The target is a phosphate ABC transporter substrate-binding protein from Gammaproteobacteria.

Target sequence: MTKWLFIIALLTTSASASLVSASSSSPIVIVVGQDNPTPELSRMQVIDMYMGKYVAFPNGEIAIPIDINDDSLLRSDFYQALVGMSLARVNSYWSRIKFTGRAKPPIEKSNEQAIIDYIANTPNAIGYIRKENLTNNLKVIYQFNE

Starting binder sequence: MLTNEELKEKVFLAFIRMMAEDSEEELLALFKKYSGDEEIRRFGEEFFKQYDPEHFDEFMRRLNQ

Predicted starting complex, target first:
Amino acid sequence: MTKWLFIIALLTTSASASLVSASSSSPIVIVVGQDNPTPELSRMQVIDMYMGKYVAFPNGEIAIPIDINDDSLLRSDFYQALVGMSLARVNSYWSRIKFTGRAKPPIEKSNEQAIIDYIANTPNAIGYIRKENLTNNLKVIYQFNE
Amino acid sequence: MLTNEELKEKVFLAFIRMMAEDSEEELLALFKKYSGDEEIRRFGEEFFKQYDPEHFDEFMRRLNQ
């Protein structure tokens, strides 16, 4: 009688802990509008678009990089994956670079749907979203390996 | 062993971190470590001149100390 109660307790404990921890987020993808001719980019090209002073696609057209709201876990995960930096460090980078007058930070949108809508209506826009939220009017040009 | 693409990416990230943290130690160490690799050296110098030409000469003076 008592031995079966211990077995049931062990099974429920291990199952509950594992499932909650493991499934929080889909991979991040870098997207443009479906009609944007930009090919798949290297990681360094994506870093340059989001952190660089000359923000252009490989064909020379000016890019409009889109960032998500500062409160977003997506934004935190994106910059950690891209440059290995906290949002506080990313903000410090932009404070210094903006002071030189040489570059502007990306334009912020309030959520992933706002990013998706903006990219669909803005030919030179580039943004990041969770892969699970990808739509048919977007083209993936980079995927993080996590 | 890193590829040249991976080394160029490390140099770029070290520059970004220098700007974010106002600390040049990582970038200096990379420039010193790879000073004998002409492709990486040229990439790093050309990159620094492109992004922050006003501080490039001062950085190179510190590198050579």
């Amino acid at each position: 009688m008592t031995k079966w109660l211990f077995i049931i307790a062990l099974l429920t404990t291990s199952a509950s802990a594992s499932l909650v921890s493991a499934s929080s987020s889909s991979p991040i993808v870098i997207v443009v509008g479906q009609d944007n001719p930009t090919p798949e980019l290297s990681r360094m090209q994506v870093i340059d678009m989001y952190m660089g002073k000359y923000v252009a696609f490989p064909n020379g057209e000016i890019a409009i990089p889109i960032d998500i709201n500062d409160d977003s876990l997506l934004r935190s995960d994106f910059y950690q994956a891209l440059v290995g930096m906290s949002l506080a460090r990313v903000n410090s980078y932009w404070s210094r670079i903006k002071f030189t007058g040489r570059a502007k930070p990306p334009i912020e949108k309030s959520n992933e749907q706002a990013i998706i809508d903006y990219i669909a209506n803005t030919p030179n826009a580039i943004g990041y979203i969770r892969k699970e939220n990808l739509t048919n009017n977007l083209k993936v040009i980079y995927q993080f390996n996590e | 062993m890193l590829t040249n693409e991976e080394l160029k990416e490390k140099v770029f990230l070290a520059f970004i971190r220098m700007m974010a943290e106002d600390s040049e130690e990582e970038l200096l160490a990379l420039f010193k470590k790879y000073s004998g690799d002409e492709e990486i050296r040229r990439f790093g110098e050309e990159f620094f001149k492109q992004y922050d030409p006003e501080h490039f000469d001062e950085f190179m003076r510190r590198l050579n100390q």

All structures and binding effects described here are predicted by computation, and none is measured experimentally.

## Step 1

What does L13P+M19F+E54K do to the starting binder?

Computed binding goes down sharply, so the start remains the working design. Originally, L13 rests against target I47 and V83, M19 meets target Y93, R96 and I97, and E54 forms a salt bridge with target R102. The variant cannot be placed reliably. Proline may distort helix 1 and lysine may repel R102, but neither effect is isolated.

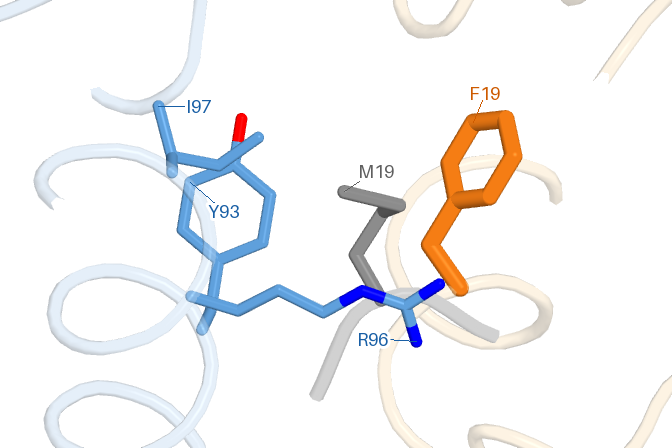
M19F is overlaid on the earlier pose, with the old side chain gray, the new one orange, and target Y93, R96 and I97 blue. These views use one predicted model apiece and draw its polar contacts as dashes; the text goes by what most predictions agree on, which may be fewer bonds.

## Step 2

How does the binder respond to M19D alone?

This substitution is predicted to impair binding severely and is dropped. No dependable pose emerges. Methionine lies against target Y93, R96 and I97, and a short, charged aspartate probably cannot replace that largely nonpolar contact, even with an arginine nearby.

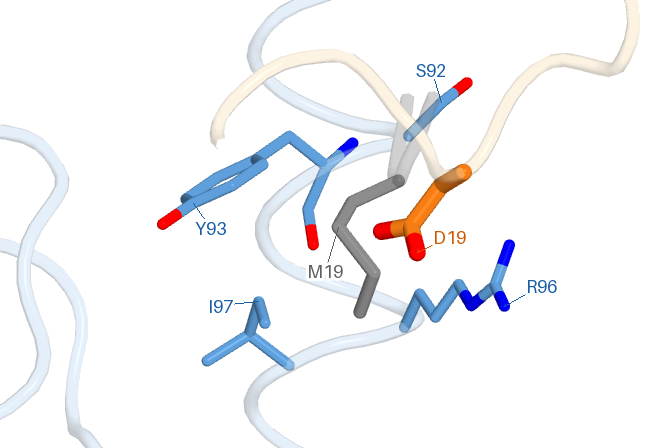
M19D is overlaid on the earlier pose beside target S92, Y93, R96 and I97.

## Step 3

What follows from shortening two side chains with E21D+Y51S?

Computed binding stays about level, and the working design is unchanged. In the binder's loop, D21 keeps the salt bridge to target R89 but loses the packing. On helix 3, serine gives up tyrosine's contact with target G52. The pose shifts, and binder E9 stops packing against target R43. These lost contacts appear to contribute little.

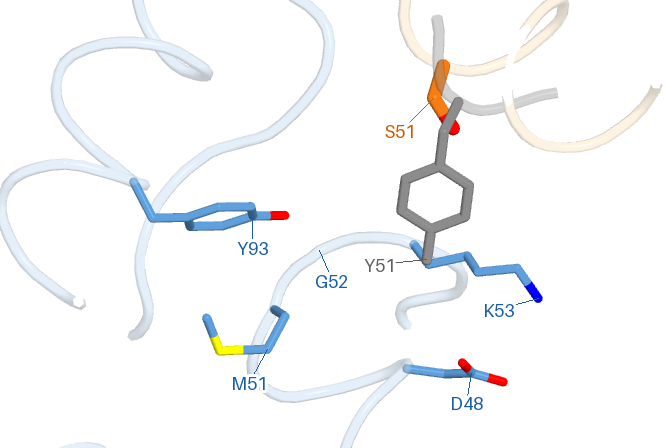
Y51S is shown with target D48, M51, G52, K53 and Y93.

## Step 4

How do two aromatic substitutions on helix 1, I16F+M19W, fare?

They are expected to reduce affinity and are not kept. I16 normally nestles against target M51, M85 and Y93, and M19 shares that tyrosine. The larger rings may crowd this patch, though the variant's pose is too uncertain to confirm it.

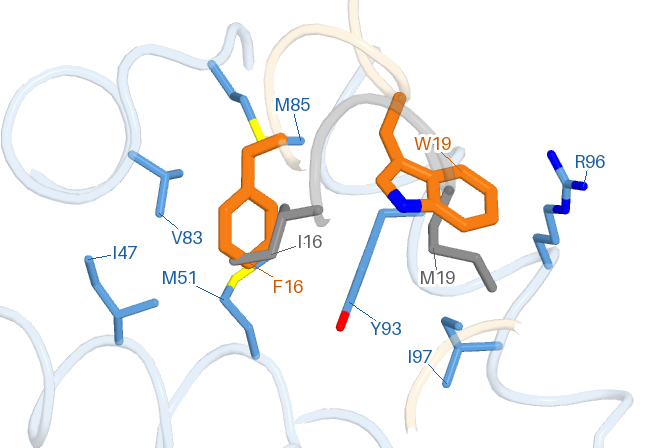
I16F+M19W appears among target M51, M85, Y93, R96 and I97.

## Step 5

What is the effect of I16L+E21F?

Computed binding goes down, and the pair is set aside. Leucine changes the branching of the side chain facing target M51, M85 and Y93, while phenylalanine removes the charge that pairs with target R89. Without a trustworthy pose, the loss cannot be assigned to either.

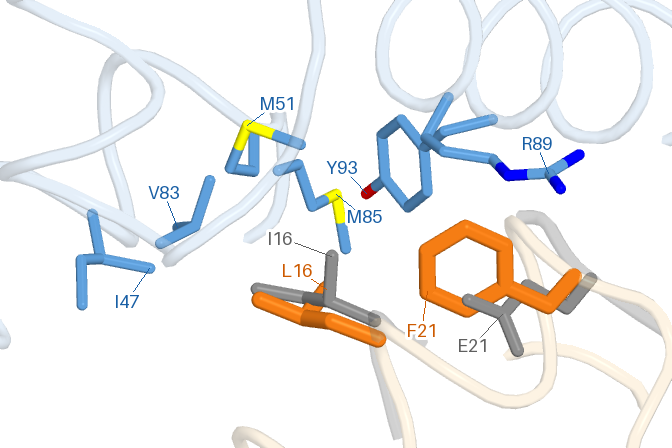
I16L+E21F is drawn near target M51, M85, R89 and Y93.

## Step 6

Where does R17K+A20S+E54Y stand against the working design?

It is predicted to impair binding and is discarded. Beforehand, R17 touches target M85, A20 sits against target R89 and Y93, and E54 pairs with target R102. The new arrangement is uncertain. A hydroxyl may suit alanine's close contact poorly, but either of the other substitutions could also be responsible.

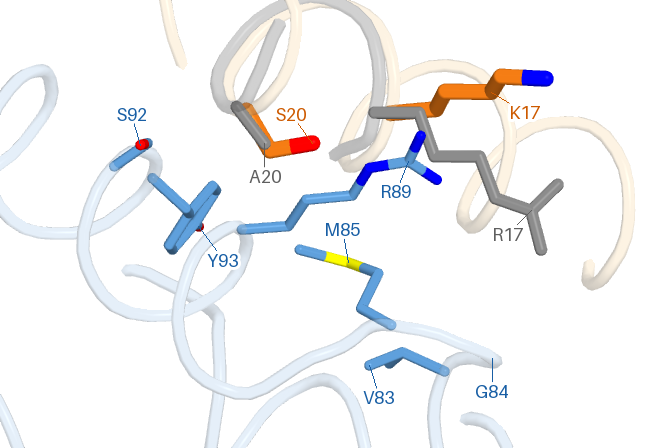
R17K and A20S are shown by target V83, M85, R89 and Y93.

## Step 7

What happens when F43Y+Y51F adds one hydroxyl to helix 3 and removes another?

Computed binding goes up greatly, and this becomes the working design. Y43 retains contact with target M44 and adds K53. F51 retains target G52 and also reaches K53 and I97. Meanwhile, binder F12 trades target D48 for M51. Broader packing around the target's G52–K53 loop plausibly explains the gain, which belongs to the pair together.

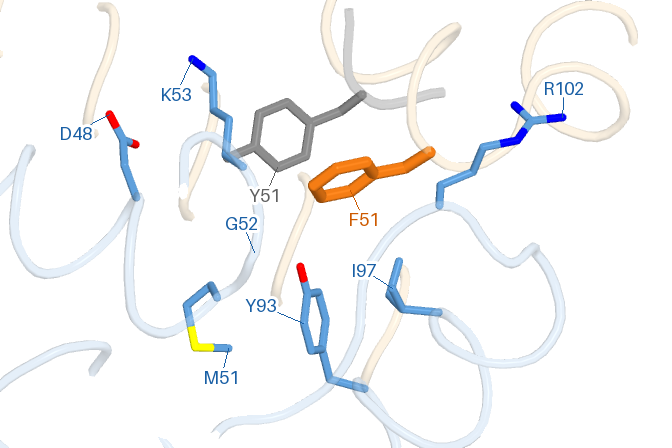
Y51F is pictured with target M51, G52, K53 and I97.

## Step 8

Does E5D, early in helix 1, make a difference?

Expected affinity is essentially unchanged, so E5 stays. Glutamate only grazes target M44, and aspartate makes no lasting contact, as suits a position at the rim. A salt bridge appears between binder D52 and target R96 without a net benefit.

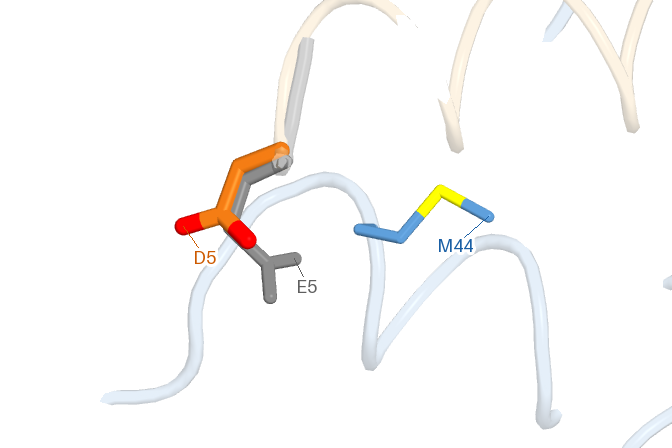
E5D is shown near target M44.

## Step 9

What comes of removing a loop charge with E21A?

Computed binding hardly moves, and the substitution is not adopted. Packing and a salt bridge with target R89 give way to a backbone hydrogen bond to target R96. Among other shifts, binder R17 engages target V83 and M85, while binder E9 loses its salt bridge to target R43. The glutamate at position 21 seems dispensable.

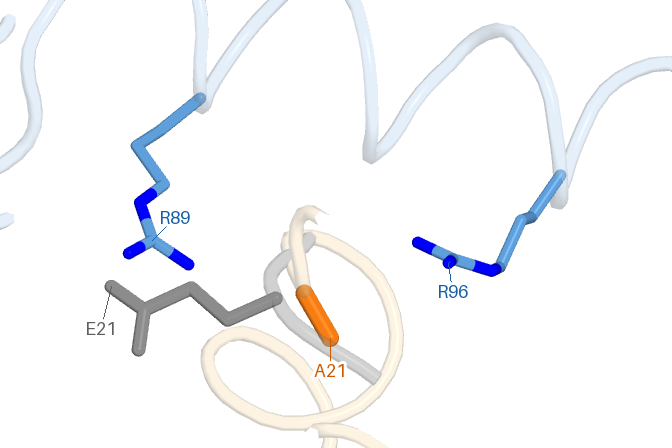
E21A appears alongside target R89 and R96.

## Step 10

How does E9W on helix 1 affect the design?

It is expected to reduce affinity greatly, so E9 remains. Glutamate forms a salt bridge with target R43 and lies against M44 and I47. Tryptophan touches all three but has no charge. Its bulky, rigid ring may fit poorly here, although the contacts alone do not explain so large a loss.

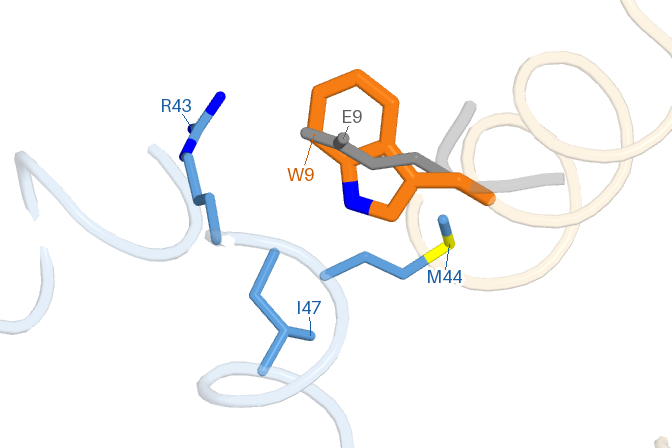
E9W is drawn with target R43, M44 and I47.

## Step 11

What does exchanging a ring for a branched chain, F51L, bring?

The substitution is predicted to improve binding and joins the working design. Phenylalanine contacts target G52, K53 and I97. Leucine keeps only K53 of these and adds a hydrogen bond from its backbone to target T100. A smaller nonpolar side chain may let this end of helix 3 settle more comfortably.

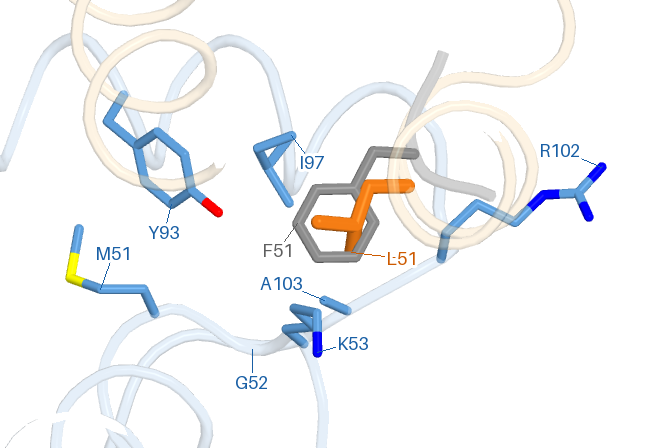
F51L is shown among target G52, K53, Y93 and I97.

## Step 12

How does E21G+F47V+Q50R compare?

It is expected to enhance affinity, and all three substitutions are carried forward. G21 lets go of target R89, V47 preserves the contact with target K53, and R50 keeps glutamine's hydrogen bond to the K53 backbone despite approaching the like-charged target R102. Binder D22 switches its salt bridge from target R96 to R89, binder D52 takes up R96, and L51 loses its bond to target T100. The rearranged charge pairs may help, but no single substitution can be credited.

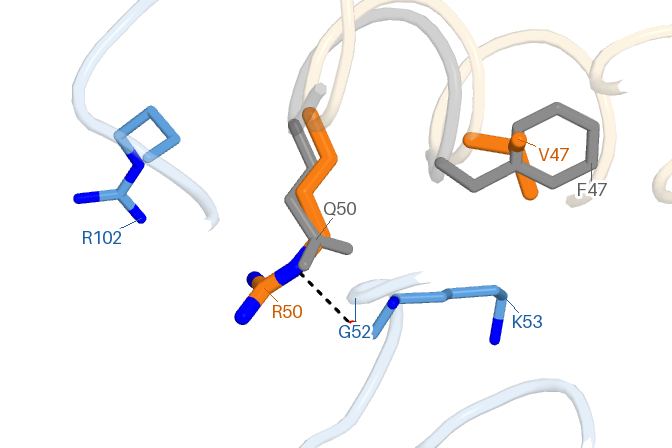
F47V and Q50R are pictured beside target G52, K53 and R102.

## Step 13

What results from F12Y+F15W+M18D along helix 1?

Computed binding falls steeply, and the working design stands. F12 lies against target I47, M51 and K53, whereas Y12 contacts I47 and D48, hydrogen bonding to the latter. Previously little involved, positions 15 and 18 now reach target Y93 and R96, respectively. However, binder Y43, V47 and R50 all lose their hold on target K53, suggesting that the new contacts come at the expense of helix 3.

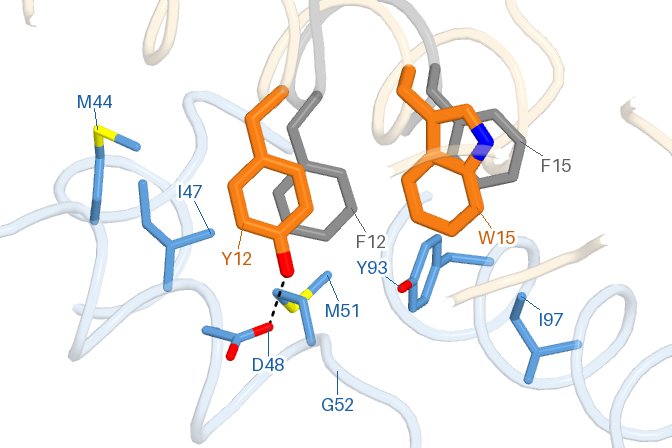
F12Y and F15W appear with target I47, D48, M51 and Y93.

## Step 14

What does methionine do at position 9, in E9M?

Predicted binding is about the same, and E9 is retained. Methionine preserves the contacts with target M44 and I47 while giving up the salt bridge to R43. That bridge therefore looks replaceable, which points to size or shape as tryptophan's problem in step 10.

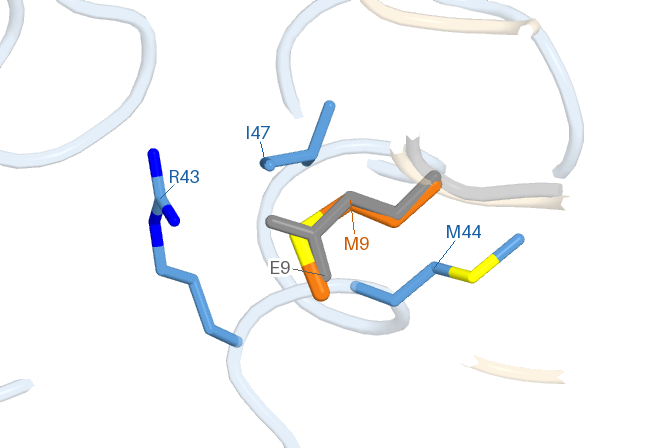
E9M is shown against target R43, M44 and I47.

## Step 15

How does K33E+R50F+L51F turn out?

Expected affinity holds roughly steady, so none is kept. Position 33 on helix 2 has no stable target contact either way. F50 exchanges the hydrogen bond to target K53 for packing against R102, removing a like-charge pairing, and F51 regains target G52 and I97. Since step 11 favors leucine, opposing effects may cancel.

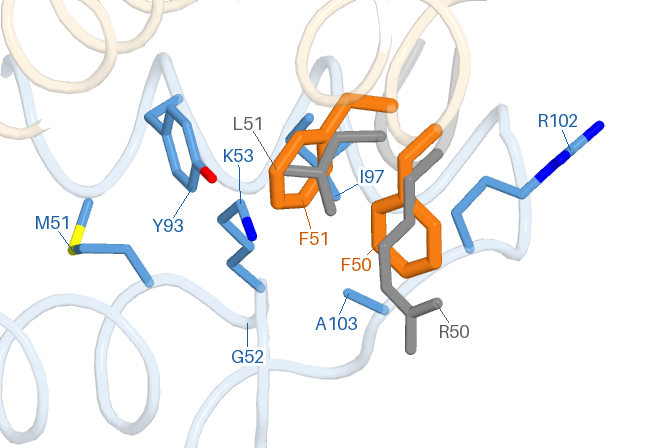
R50F and L51F are drawn near target G52, K53, I97 and R102.

## Step 16

What happens when L51E puts an acid beside target K53?

It is predicted to impair binding strongly and is rejected. Leucine simply rests against target K53. Glutamate touches G52 and K53 and hydrogen bonds to the K53 backbone, but also sits near the target's acidic D48. Binder F12 loses target M51 and K53, and binder Y43 loses K53. Repulsion and disturbed packing probably outweigh a new salt bridge from binder R50 to D48.

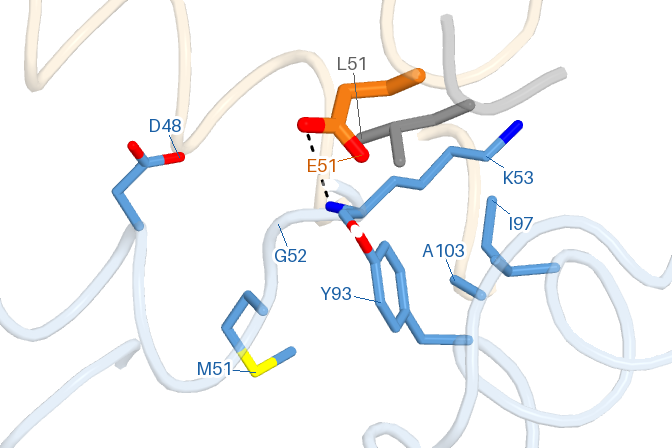
L51E is pictured with target D48, M51, G52 and K53.

## What the predictions favor

The best design overall comes from step 12. It carries E21G+F43Y+F47V+Q50R+Y51L and is predicted to bind far better than the start.

Final binder sequence: MLTNEELKEKVFLAFIRMMAGDSEEELLALFKKYSGDEEIRRYGEEVFKRLDPEHFDEFMRRLNQ

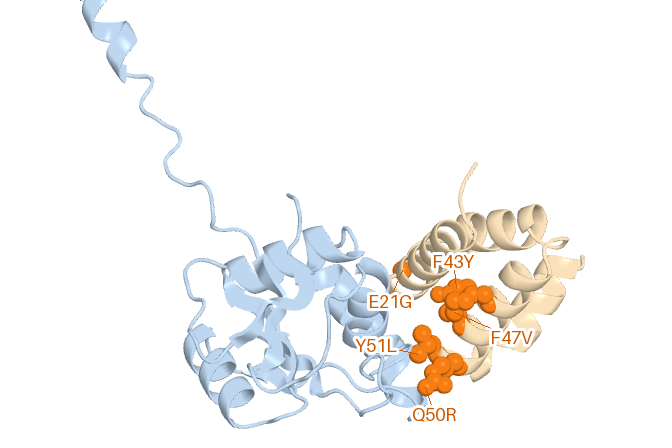
The final complex shows the target in pale blue and the binder in pale orange, with side chains that differ from the start as orange spheres.

The predictions favor a nonpolar face on binder helix 1, where F12, L13, I16, M19 and a small A20 cover target I47, M51, V83, M85, Y93 and I97. At its edge, position 9 accepts a flexible glutamate or methionine. On helix 3, they favor Y43, V47, R50 and L51 gathered around target K53, with a medium-sized nonpolar side chain at position 51. Acidic binder residues D22 and D52 pair with target R89 and R96, while position 21 can be small and uncharged.

The clearest things to avoid are aspartate at binder position 19, glutamate at 51 and tryptophan at 9. Proline or larger rings in the middle of helix 1 also look unfavorable, though that evidence comes only from combined substitutions. Extra hydrogen bonds do not appear to compensate for losing the packing around target K53.